The problem at this site was to cover a helical surface of mixed chemistry, where lysines that call for polar partners lie among tyrosines and a patch of greasy side chains. The target was a phospholipase C-beta C-terminal domain-containing protein from a bony vertebrate, and the binder was a nanobody. All structures and binding effects here were computational predictions, with no experimental measurements behind them.

Target sequence: MEAQTVEELKQQKAFVREQRKQYKEMKDLVKKHHKKTMDMIKEHTAKYNEFQNDYQRRRSLLHKSVKRDGKKRASSSSPEHQLSSVEQELATLEKDSLQKMAELKEQQQQQLLDLRQEQYYSEKYQKHQHMKQLVEKLTAVAEECQTNQLKKLKEICESLEVVQAEV

Starting nanobody: QVQLQESGGGLVQAGGSLRLSCAASGSIFSGNIMDWDRQAPGKQRELVATIPVLGLTDYADSVKGRFTISRDNAKNTVYLQMNSLKPEDTAVYYCNAASSGRGSRPSFYWGQGTQVTVSS

Structure prediction before any mutation:
Amino acid sequence: MEAQTVEELKQQKAFVREQRKQYKEMKDLVKKHHKKTMDMIKEHTAKYNEFQNDYQRRRSLLHKSVKRDGKKRASSSSPEHQLSSVEQELATLEKDSLQKMAELKEQQQQQLLDLRQEQYYSEKYQKHQHMKQLVEKLTAVAEECQTNQLKKLKEICESLEVVQAEV
Amino acid sequence: QVQLQESGGGLVQAGGSLRLSCAASGSIFSGNIMDWDRQAPGKQRELVATIPVLGLTDYADSVKGRFTISRDNAKNTVYLQMNSLKPEDTAVYYCNAASSGRGSRPSFYWGQGTQVTVSS
Repeated sequence: MEAQTVEELKQQKAFVREQRKQYKEMKDLVKKHHKKTMDMIKEHTAKYNEFQNDYQRRRSLLHKSVKRDGKKRASSSSPEHQLSSVEQELATLEKDSLQKMAELKEQQQQQLLDLRQEQYYSEKYQKHQHMKQLVEKLTAVAEECQTNQLKKLKEICESLEVVQAEV
Repeated sequence: QVQLQESGGGLVQAGGSLRLSCAASGSIFSGNIMDWDRQAPGKQRELVATIPVLGLTDYADSVKGRFTISRDNAKNTVYLQMNSLKPEDTAVYYCNAASSGRGSRPSFYWGQGTQVTVSS
């Protein structure tokens, strides 16, 4: 039986068309995954900016409180006691803000890692489905041959079934 | 229990070559697509090369022309020949087998990895 090699079968138009289709499908999946990652980074940046703006607003309000109480320093509280209280509030605000920002960063890093891992396995699965489809397409192309080549390629396909039977 | 075991990693100068091996159990190896993946420090794991039973190999663009995947079905072993190594090839290299399901989500079986370090 004249052997038609796997390399010769891979050059058939039907097989090449399948390869081109699969290349486009994988490219589209990777593009979709990239967009989702960029959207998550954009959302993370917006959340970081919200935290920063809230911190600045709260800090500004504390400075306004000091300005008002300093203007009325002759009234109810000693200036030293009042300044110590405001200094404690500013220190607490800064400490709480730093802790919340660290927690946010850790959560955002974990979310990106989880997304990337999900995308990696999704692409790996798609690659494996594509490889299975190529084997099926190769078999179908071989079966279109009407001669001794088809019988010899059937023997090659039976070799693949032996691997399956060893499982 | 050890189902996949990589070997052949090490330190090599840029431009050098290494050959990785992965010994698999017959039940993991037979009928399954075998992959080499890698993970550099601080980066996500990526597919490097894949080989089904039929020998329809595929490669990441970054290694195409430099790396060659092959399999020896009699020895239940898959190989990765790495030539013209670059510092950016530094990573832990993992052997991987995917169980082939007919519509179910595949299970991926991983080795423990072998370190490849390419010095400049």

Residues are numbered sequentially along each chain, not by an antibody scheme. In the starting model, the binder's Asp35 and Asp37 formed salt bridges with target Lys124, and its Asp58 with Lys127. Its Phe108 and Trp110 lay against the target's Tyr121 and Lys124, while the CDR2 loop reached the hydrophobic patch around target Met131 and Val135.

## Trial 1: Gly31Ile and Val53Leu

Looking at Gly31Ile with Val53Leu, the predicted binding verdict was strongly unfavorable. Neither Gly31 in CDR1 nor Val53 in CDR2 had held a steady contact, and the variant could not be placed reliably on the target. Added bulk may have disturbed the loops, but the contacts offered no explanation.

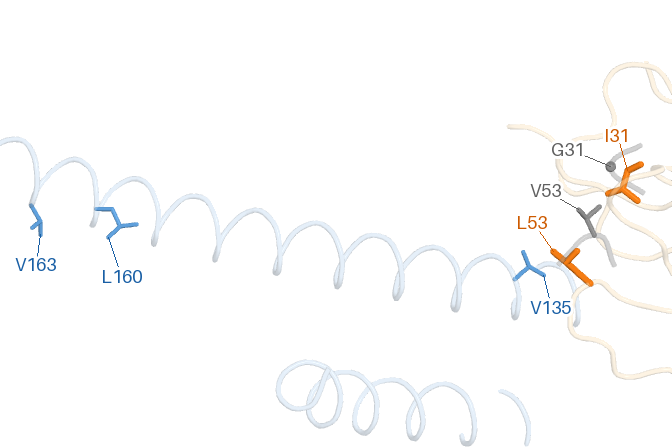
Val53Leu and Gly31Ile near target Val135, Leu160 and Val163, with old side chains gray, new ones orange and target residues blue. The close-ups each come from a single predicted structure, whose polar contacts are dashed; the text follows the consensus of the predictions, so the two can differ.

## Trial 2: Gly31Leu and Asp58Asn

When Gly31Leu and Asp58Asn were applied, predicted binding went down sharply, and no trustworthy pose emerged. Asp58 in CDR2 had paired with target Lys127, and asparagine keeps the shape without the charge. That loss was a plausible cause, although replacing Gly31 had now featured in both setbacks.

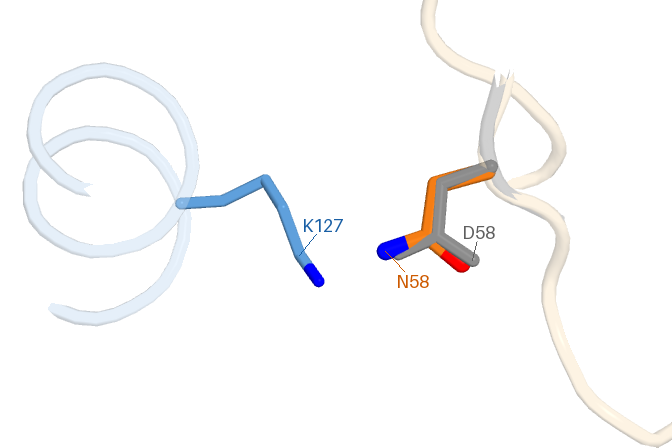
Asp58Asn beside target Lys127, with the variant laid onto the earlier pose.

## Trial 3: Gly55Asp and Leu56Ile

Carrying Gly55Asp and Leu56Ile, the binder was improved in predicted binding and became the running best. In CDR2, Leu56 had touched target Lys10, Phe15, Leu134 and Val135; Ile56 exchanged Lys10 for Leu138, making its surroundings more uniformly hydrophobic. Position 55, previously without a steady partner, gained a backbone hydrogen bond to target Lys10, though its new carboxylate sat near the like charge of target Glu7. Either mutation could have supplied the gain.

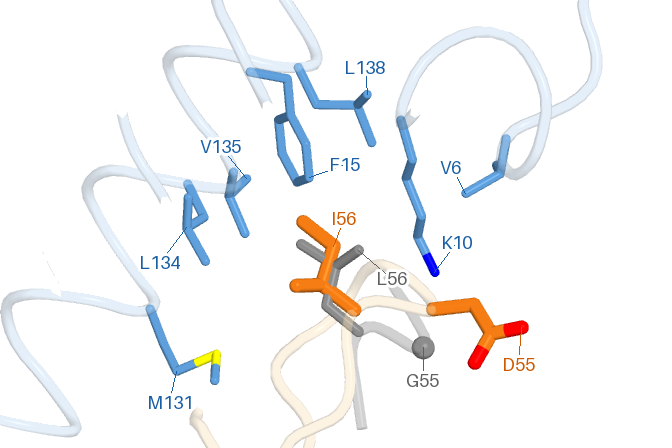
Leu56Ile and Gly55Asp among target Lys10, Phe15, Leu134, Val135 and Leu138.

## Trial 4: Asn32Phe and Ser100Gln

For Asn32Phe with Ser100Gln, the computed verdict was heavily unfavorable. Asn32 in CDR1 had lacked a steady contact, and Ser100 in CDR3 had only grazed target Lys132. The variant's position was too uncertain to interpret, and those sparse earlier contacts did not explain the drop.

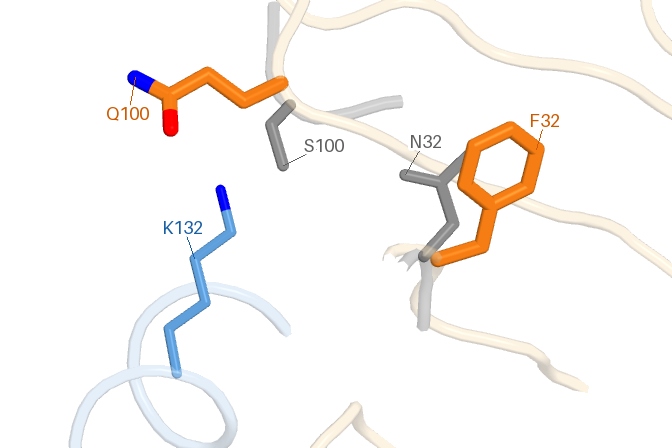
Ser100Gln and Asn32Phe with target Lys132, the variant overlaid on the earlier pose.

## Trial 5: Pro52Ala

With Pro52Ala applied, predicted binding went up, and this mutation was carried forward too. Pro52 in CDR2 had rested on target Met131 and Val135, whereas alanine kept only Met131. Its neighbors made up the difference: Val53 took over Val135 from Leu54, Leu54 gained a backbone hydrogen bond to target Lys10, and Ile33 reached Met131. Framework Gln44 lost a hydrogen bond to the backbone of target Arg116. Removing the proline ring probably let the loop settle more closely against the helices.

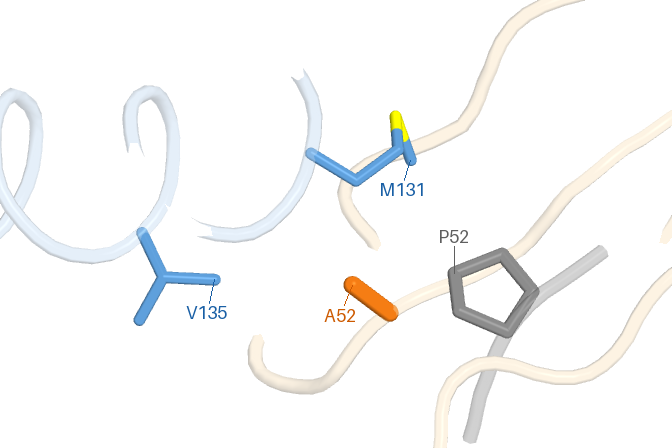
Pro52Ala beside target Met131 and Val135.

## Trial 6: Asp58Phe and Pro106Gly

Bearing Asp58Phe and Pro106Gly, the binder was severely impaired in predicted binding. Phe58 could lean on target Lys127 but could not replace the salt bridge, and Gly106 in CDR3 gave up proline's contact with target Tyr125. The binder also lost Thr50 on Lys127, Ile56 on Leu138 and the hydrogen bond from Asp61 to target Tyr23, while Phe108 gained His128. The missing charge was again a suspect, though not an isolated one.

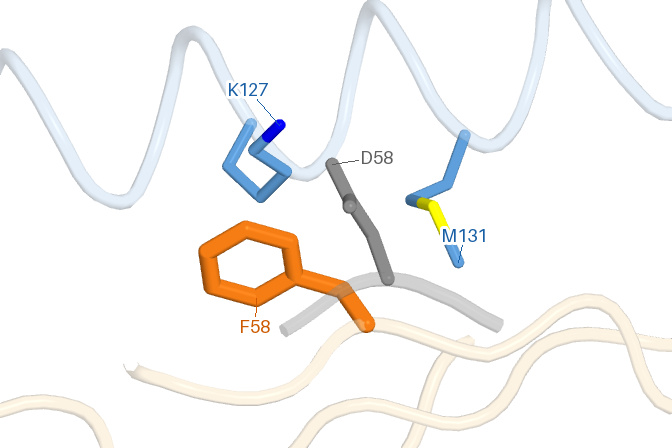
Asp58Phe beside target Lys127 and Met131.

## Trial 7: Ser27His

Looking at Ser27His, the predicted verdict was neutral. Neither side chain at this CDR1 position engaged the target steadily. Elsewhere, framework Asp61 gained a salt bridge with target Lys27, to no evident benefit.

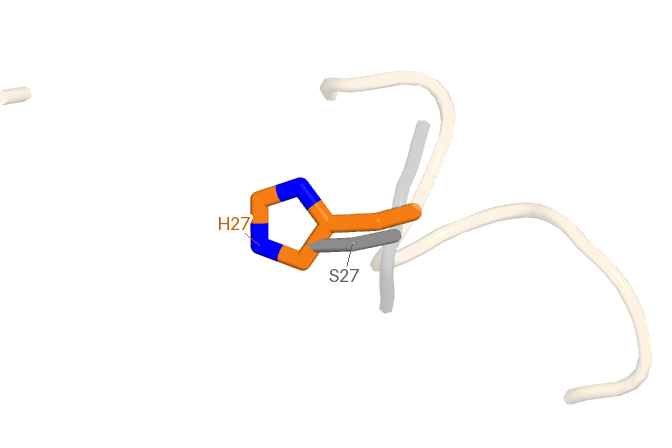
Ser27His, with no target residue near enough to draw.

## Trial 8: Ser27Phe and Arg102Tyr

When Ser27Phe and Arg102Tyr were introduced, predicted binding stayed flat. These CDR1 and CDR3 positions had no lasting partner before or after, so the new rings apparently had nothing to cover. Binder Phe108 picked up target His128, while Ile33 let go of Met131.

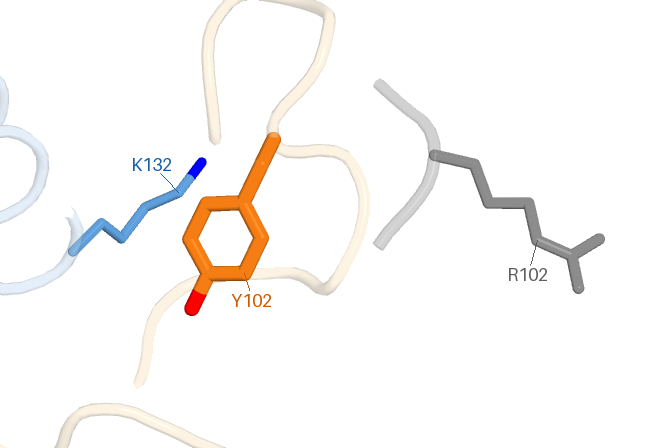
Arg102Tyr and target Lys132, with the old binder laid onto the new pose.

## Trial 9: Ile56Ser and Phe108Tyr

Carrying Ile56Ser and Phe108Tyr, the binder fell far below the running best in predicted binding and had no dependable pose. Ile56 had nestled among target Phe15, Met131, Leu134, Val135 and Leu138, a setting poorly suited to a small, polar serine. Phe108 in CDR3 had lain on target Tyr121 and Lys124. This trial alone could not separate the two mutations.

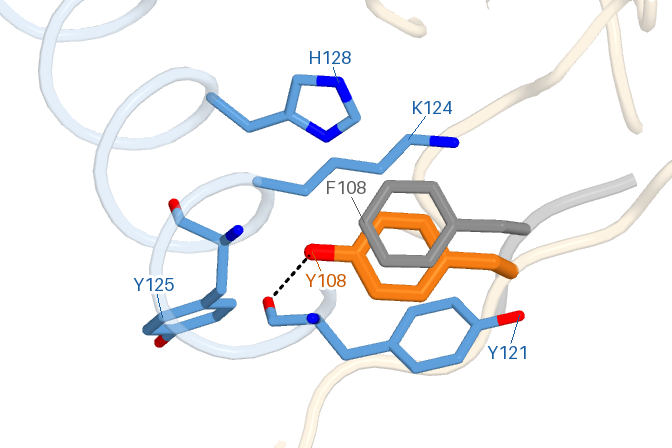
Phe108Tyr among target Tyr121, Lys124, Tyr125 and His128.

## Trial 10: Ile33Leu and Asp58Tyr

For Ile33Leu with Asp58Tyr, the computed verdict was unfavorable. Leu33 in CDR1 kept target His128 and Met131 and added Lys132. Tyr58 lay against Lys127 and Met131, but the salt bridge was gone, as was Thr50's contact with Lys127. Every replacement of Asp58 had now accompanied a decline, suggesting that extra packing was a poor substitute for its charge, although each came with a second mutation.

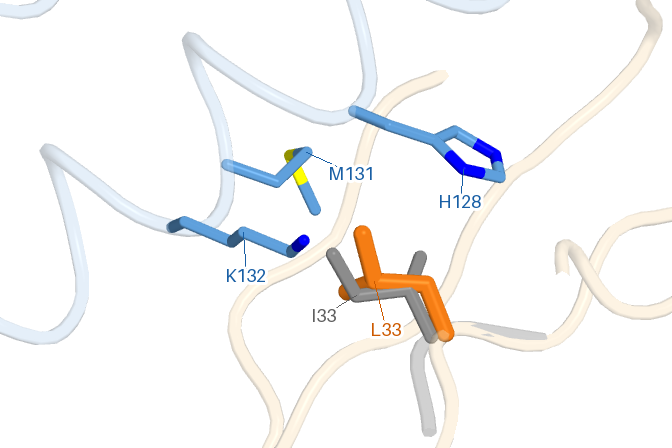
Ile33Leu beside target His128, Met131 and Lys132.

## Trial 11: Phe108Tyr

With Phe108Tyr applied alone, predicted binding held level. Tyrosine covered target Tyr121 and Lys124 as phenylalanine had, while binder Asp61 gained target Lys27 and Ile33 lost Met131. Since the hydroxyl was tolerated, Ile56Ser became the likely cause of the drop in trial 9.

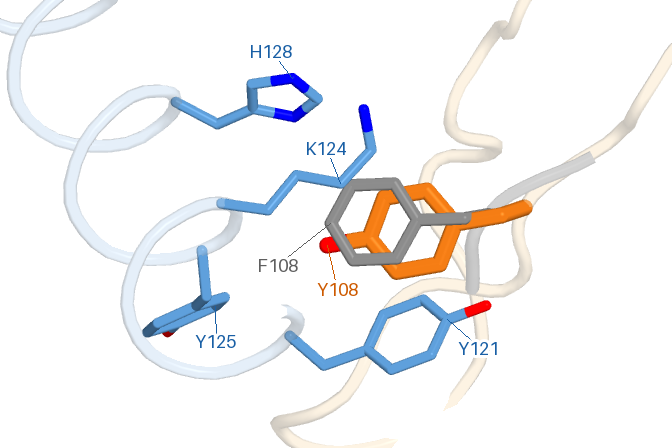
Phe108Tyr alone, with target Tyr121, Lys124, Tyr125 and His128.

## Trial 12: Ala98Pro and Phe108Gln

Carrying Ala98Pro and Phe108Gln, the binder was essentially unchanged in predicted binding. Pro98 in CDR3 kept alanine's contact with target His128, while Gln108 gave up Tyr121 and Lys124. The ring at 108 therefore seemed dispensable, unless the proline compensated for its loss.

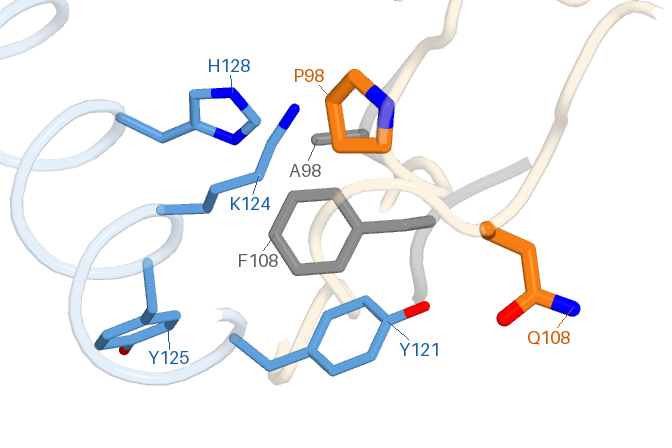
Phe108Gln and Ala98Pro near target Tyr121, Lys124, Tyr125 and His128.

## Trial 13: Ile51Leu and Ser100Ala

Looking at Ile51Leu with Ser100Ala, the predicted verdict was neutral. Either isomer at 51 in CDR2 only brushed target Met131, and position 100 stayed unengaged, so these mild changes had little to alter. Binder Asp61 again gained target Lys27 as Ile33 lost Met131.

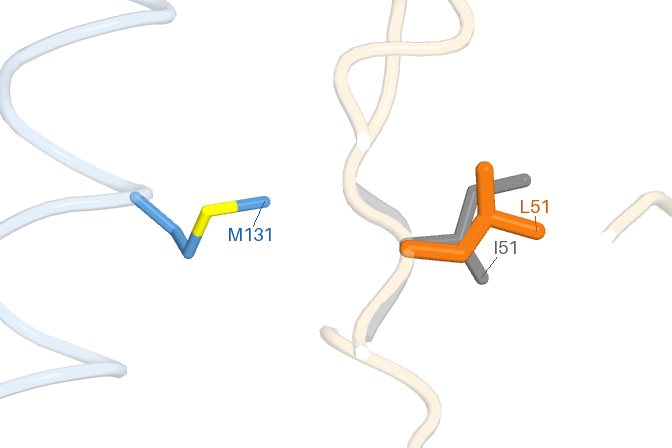
Ile51Leu beside target Met131.

## Trial 14: Thr50Met and Leu54Asn

When Thr50Met and Leu54Asn were applied to CDR2, predicted binding dropped steeply and the binder shifted on the target. Met50 added target His128 to threonine's contacts with Lys127 and Met131. Asn54 touched Val135 but lost leucine's packing on Leu138 and its backbone hydrogen bond to Lys10. Val53 also left Val135, and the hydrogen bonds from Asp55 to target Lys10 and Asp61 to Tyr23 disappeared. A longer side chain at 50, a polar one at 54, or both may have unseated the loop.

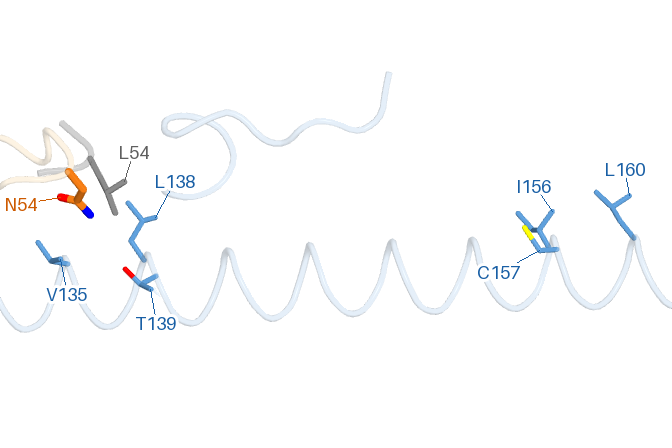
Leu54Asn near target Val135, Leu138, Thr139 and Leu160.

## Trial 15: Ser100Gln and Pro106Arg

Bearing Ser100Gln and Pro106Arg, the binder matched the running best in predicted binding. Position 100 remained free, and Arg106 lost proline's contact with target Tyr125. Binder Arg105 and Phe108 gained target Tyr121 and His128, respectively, while Asp61 lost its hydrogen bond to Tyr23. This tolerance pointed indirectly toward Asn32Phe in trial 4 and Asp58Phe in trial 6, though glycine at 106 might behave differently from arginine.

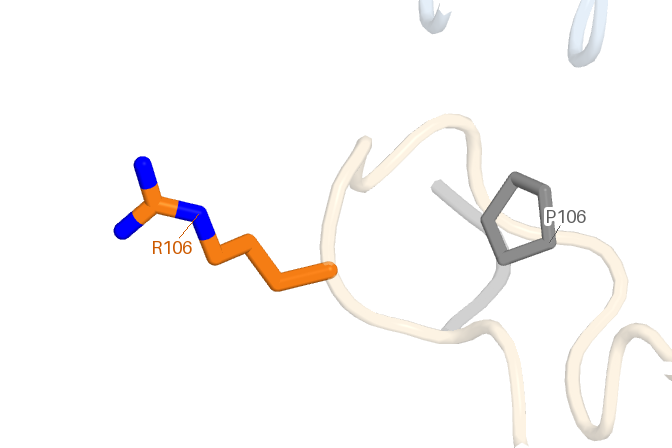
Pro106Arg, with the old binder laid onto the new pose and no target residue close enough to draw.

## Trial 16: Ser30Arg

For Ser30Arg, the computed verdict was neutral. Even arginine's long side chain found no steady partner from this CDR1 position. Elsewhere, binder Asp61 gained target Lys27, Phe108 gained Tyr125 and Trp110 lost its packing on Tyr121.

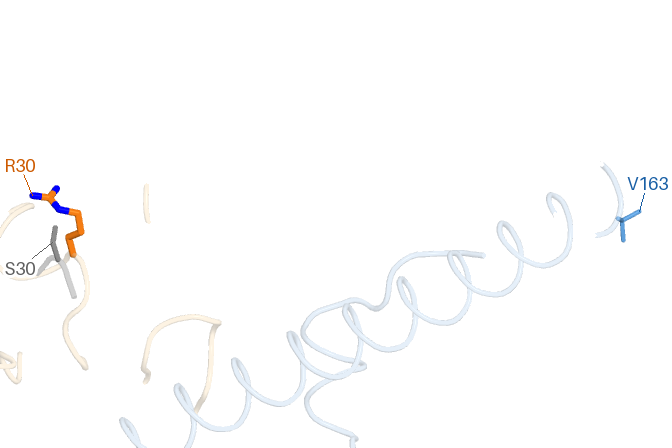
Ser30Arg and target Val163.

## Trial 17: Ala98Ile and Ser100Glu

With Ala98Ile and Ser100Glu applied, predicted binding stayed flat. Ile98 touched target His128 just as alanine had, its extra bulk finding no new partner. Glu100 formed no lasting ion pair, despite the target's many lysines.

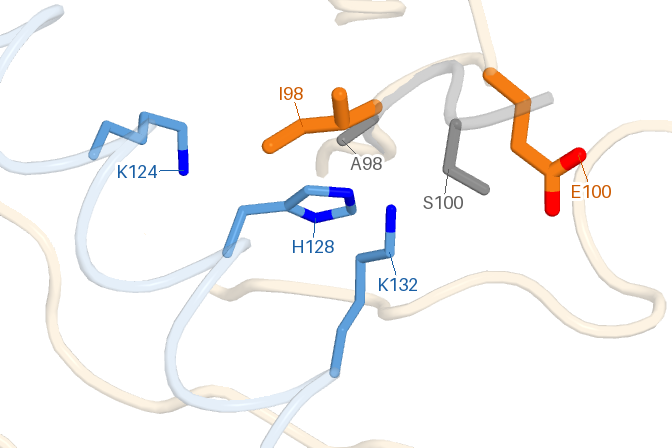
Ser100Glu and Ala98Ile near target Lys124, His128 and Lys132.

## Trial 18: Ile56Trp

Carrying Ile56Trp, the binder was greatly impaired in predicted binding and could not be positioned with confidence. Isoleucine had fitted among target Phe15, Met131, Leu134, Val135 and Leu138, where an indole was probably too large. Together with the serine variant, this suggested that size and hydrophobicity both mattered.

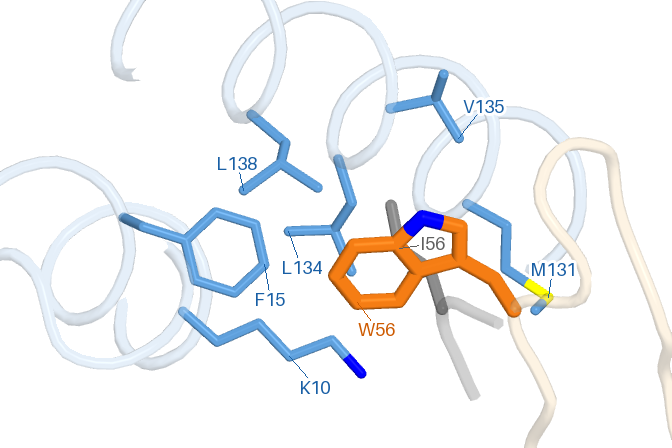
Ile56Trp among target Lys10, Phe15, Met131, Leu134, Val135 and Leu138.

## The final design and the target's preferences

The overall best came from trial 5 and carried Pro52Ala, Gly55Asp and Leu56Ile, all in CDR2. Its predicted binding was far better than the starting design's, with moderate confidence in the modelled interface.

Final nanobody: QVQLQESGGGLVQAGGSLRLSCAASGSIFSGNIMDWDRQAPGKQRELVATIAVLDITDYADSVKGRFTISRDNAKNTVYLQMNSLKPEDTAVYYCNAASSGRGSRPSFYWGQGTQVTVSS

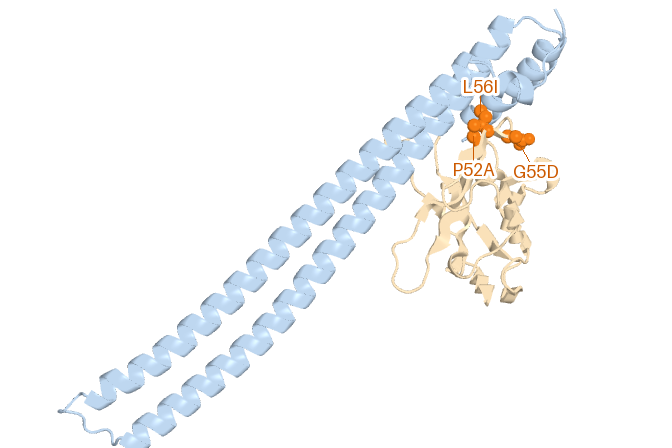
The final complex, with the target pale blue, the binder pale orange and side chains that differ from the start as orange spheres.

The predictions favored a snug CDR2 against the target's hydrophobic patch: a medium-sized aliphatic residue at binder position 56, alanine over proline at 52, and Val53 and Leu54 on target Val135 and Leu138. The backbone at 54 and 55 hydrogen-bonded to target Lys10, and Thr50 and Ile33 helped cover Met131.

They also favored keeping an acid at binder position 58, opposite target Lys127. The binder's Asp35, Asp37 and Asn96 around target Lys124, and Trp110 against Tyr120 and Tyr121, carried the rest of the core interface, but were never varied. Binder positions 27, 30, 51, 98, 100, 102, 106 and 108 accepted substitutions without predicted gain.

The clearest things to avoid were a very large or a small polar residue at 56. On the weaker evidence of paired mutations, the predictions also argued against neutralizing Asp58, putting a polar side chain at 54, or adding bulk at 31, 32, 50 or 53.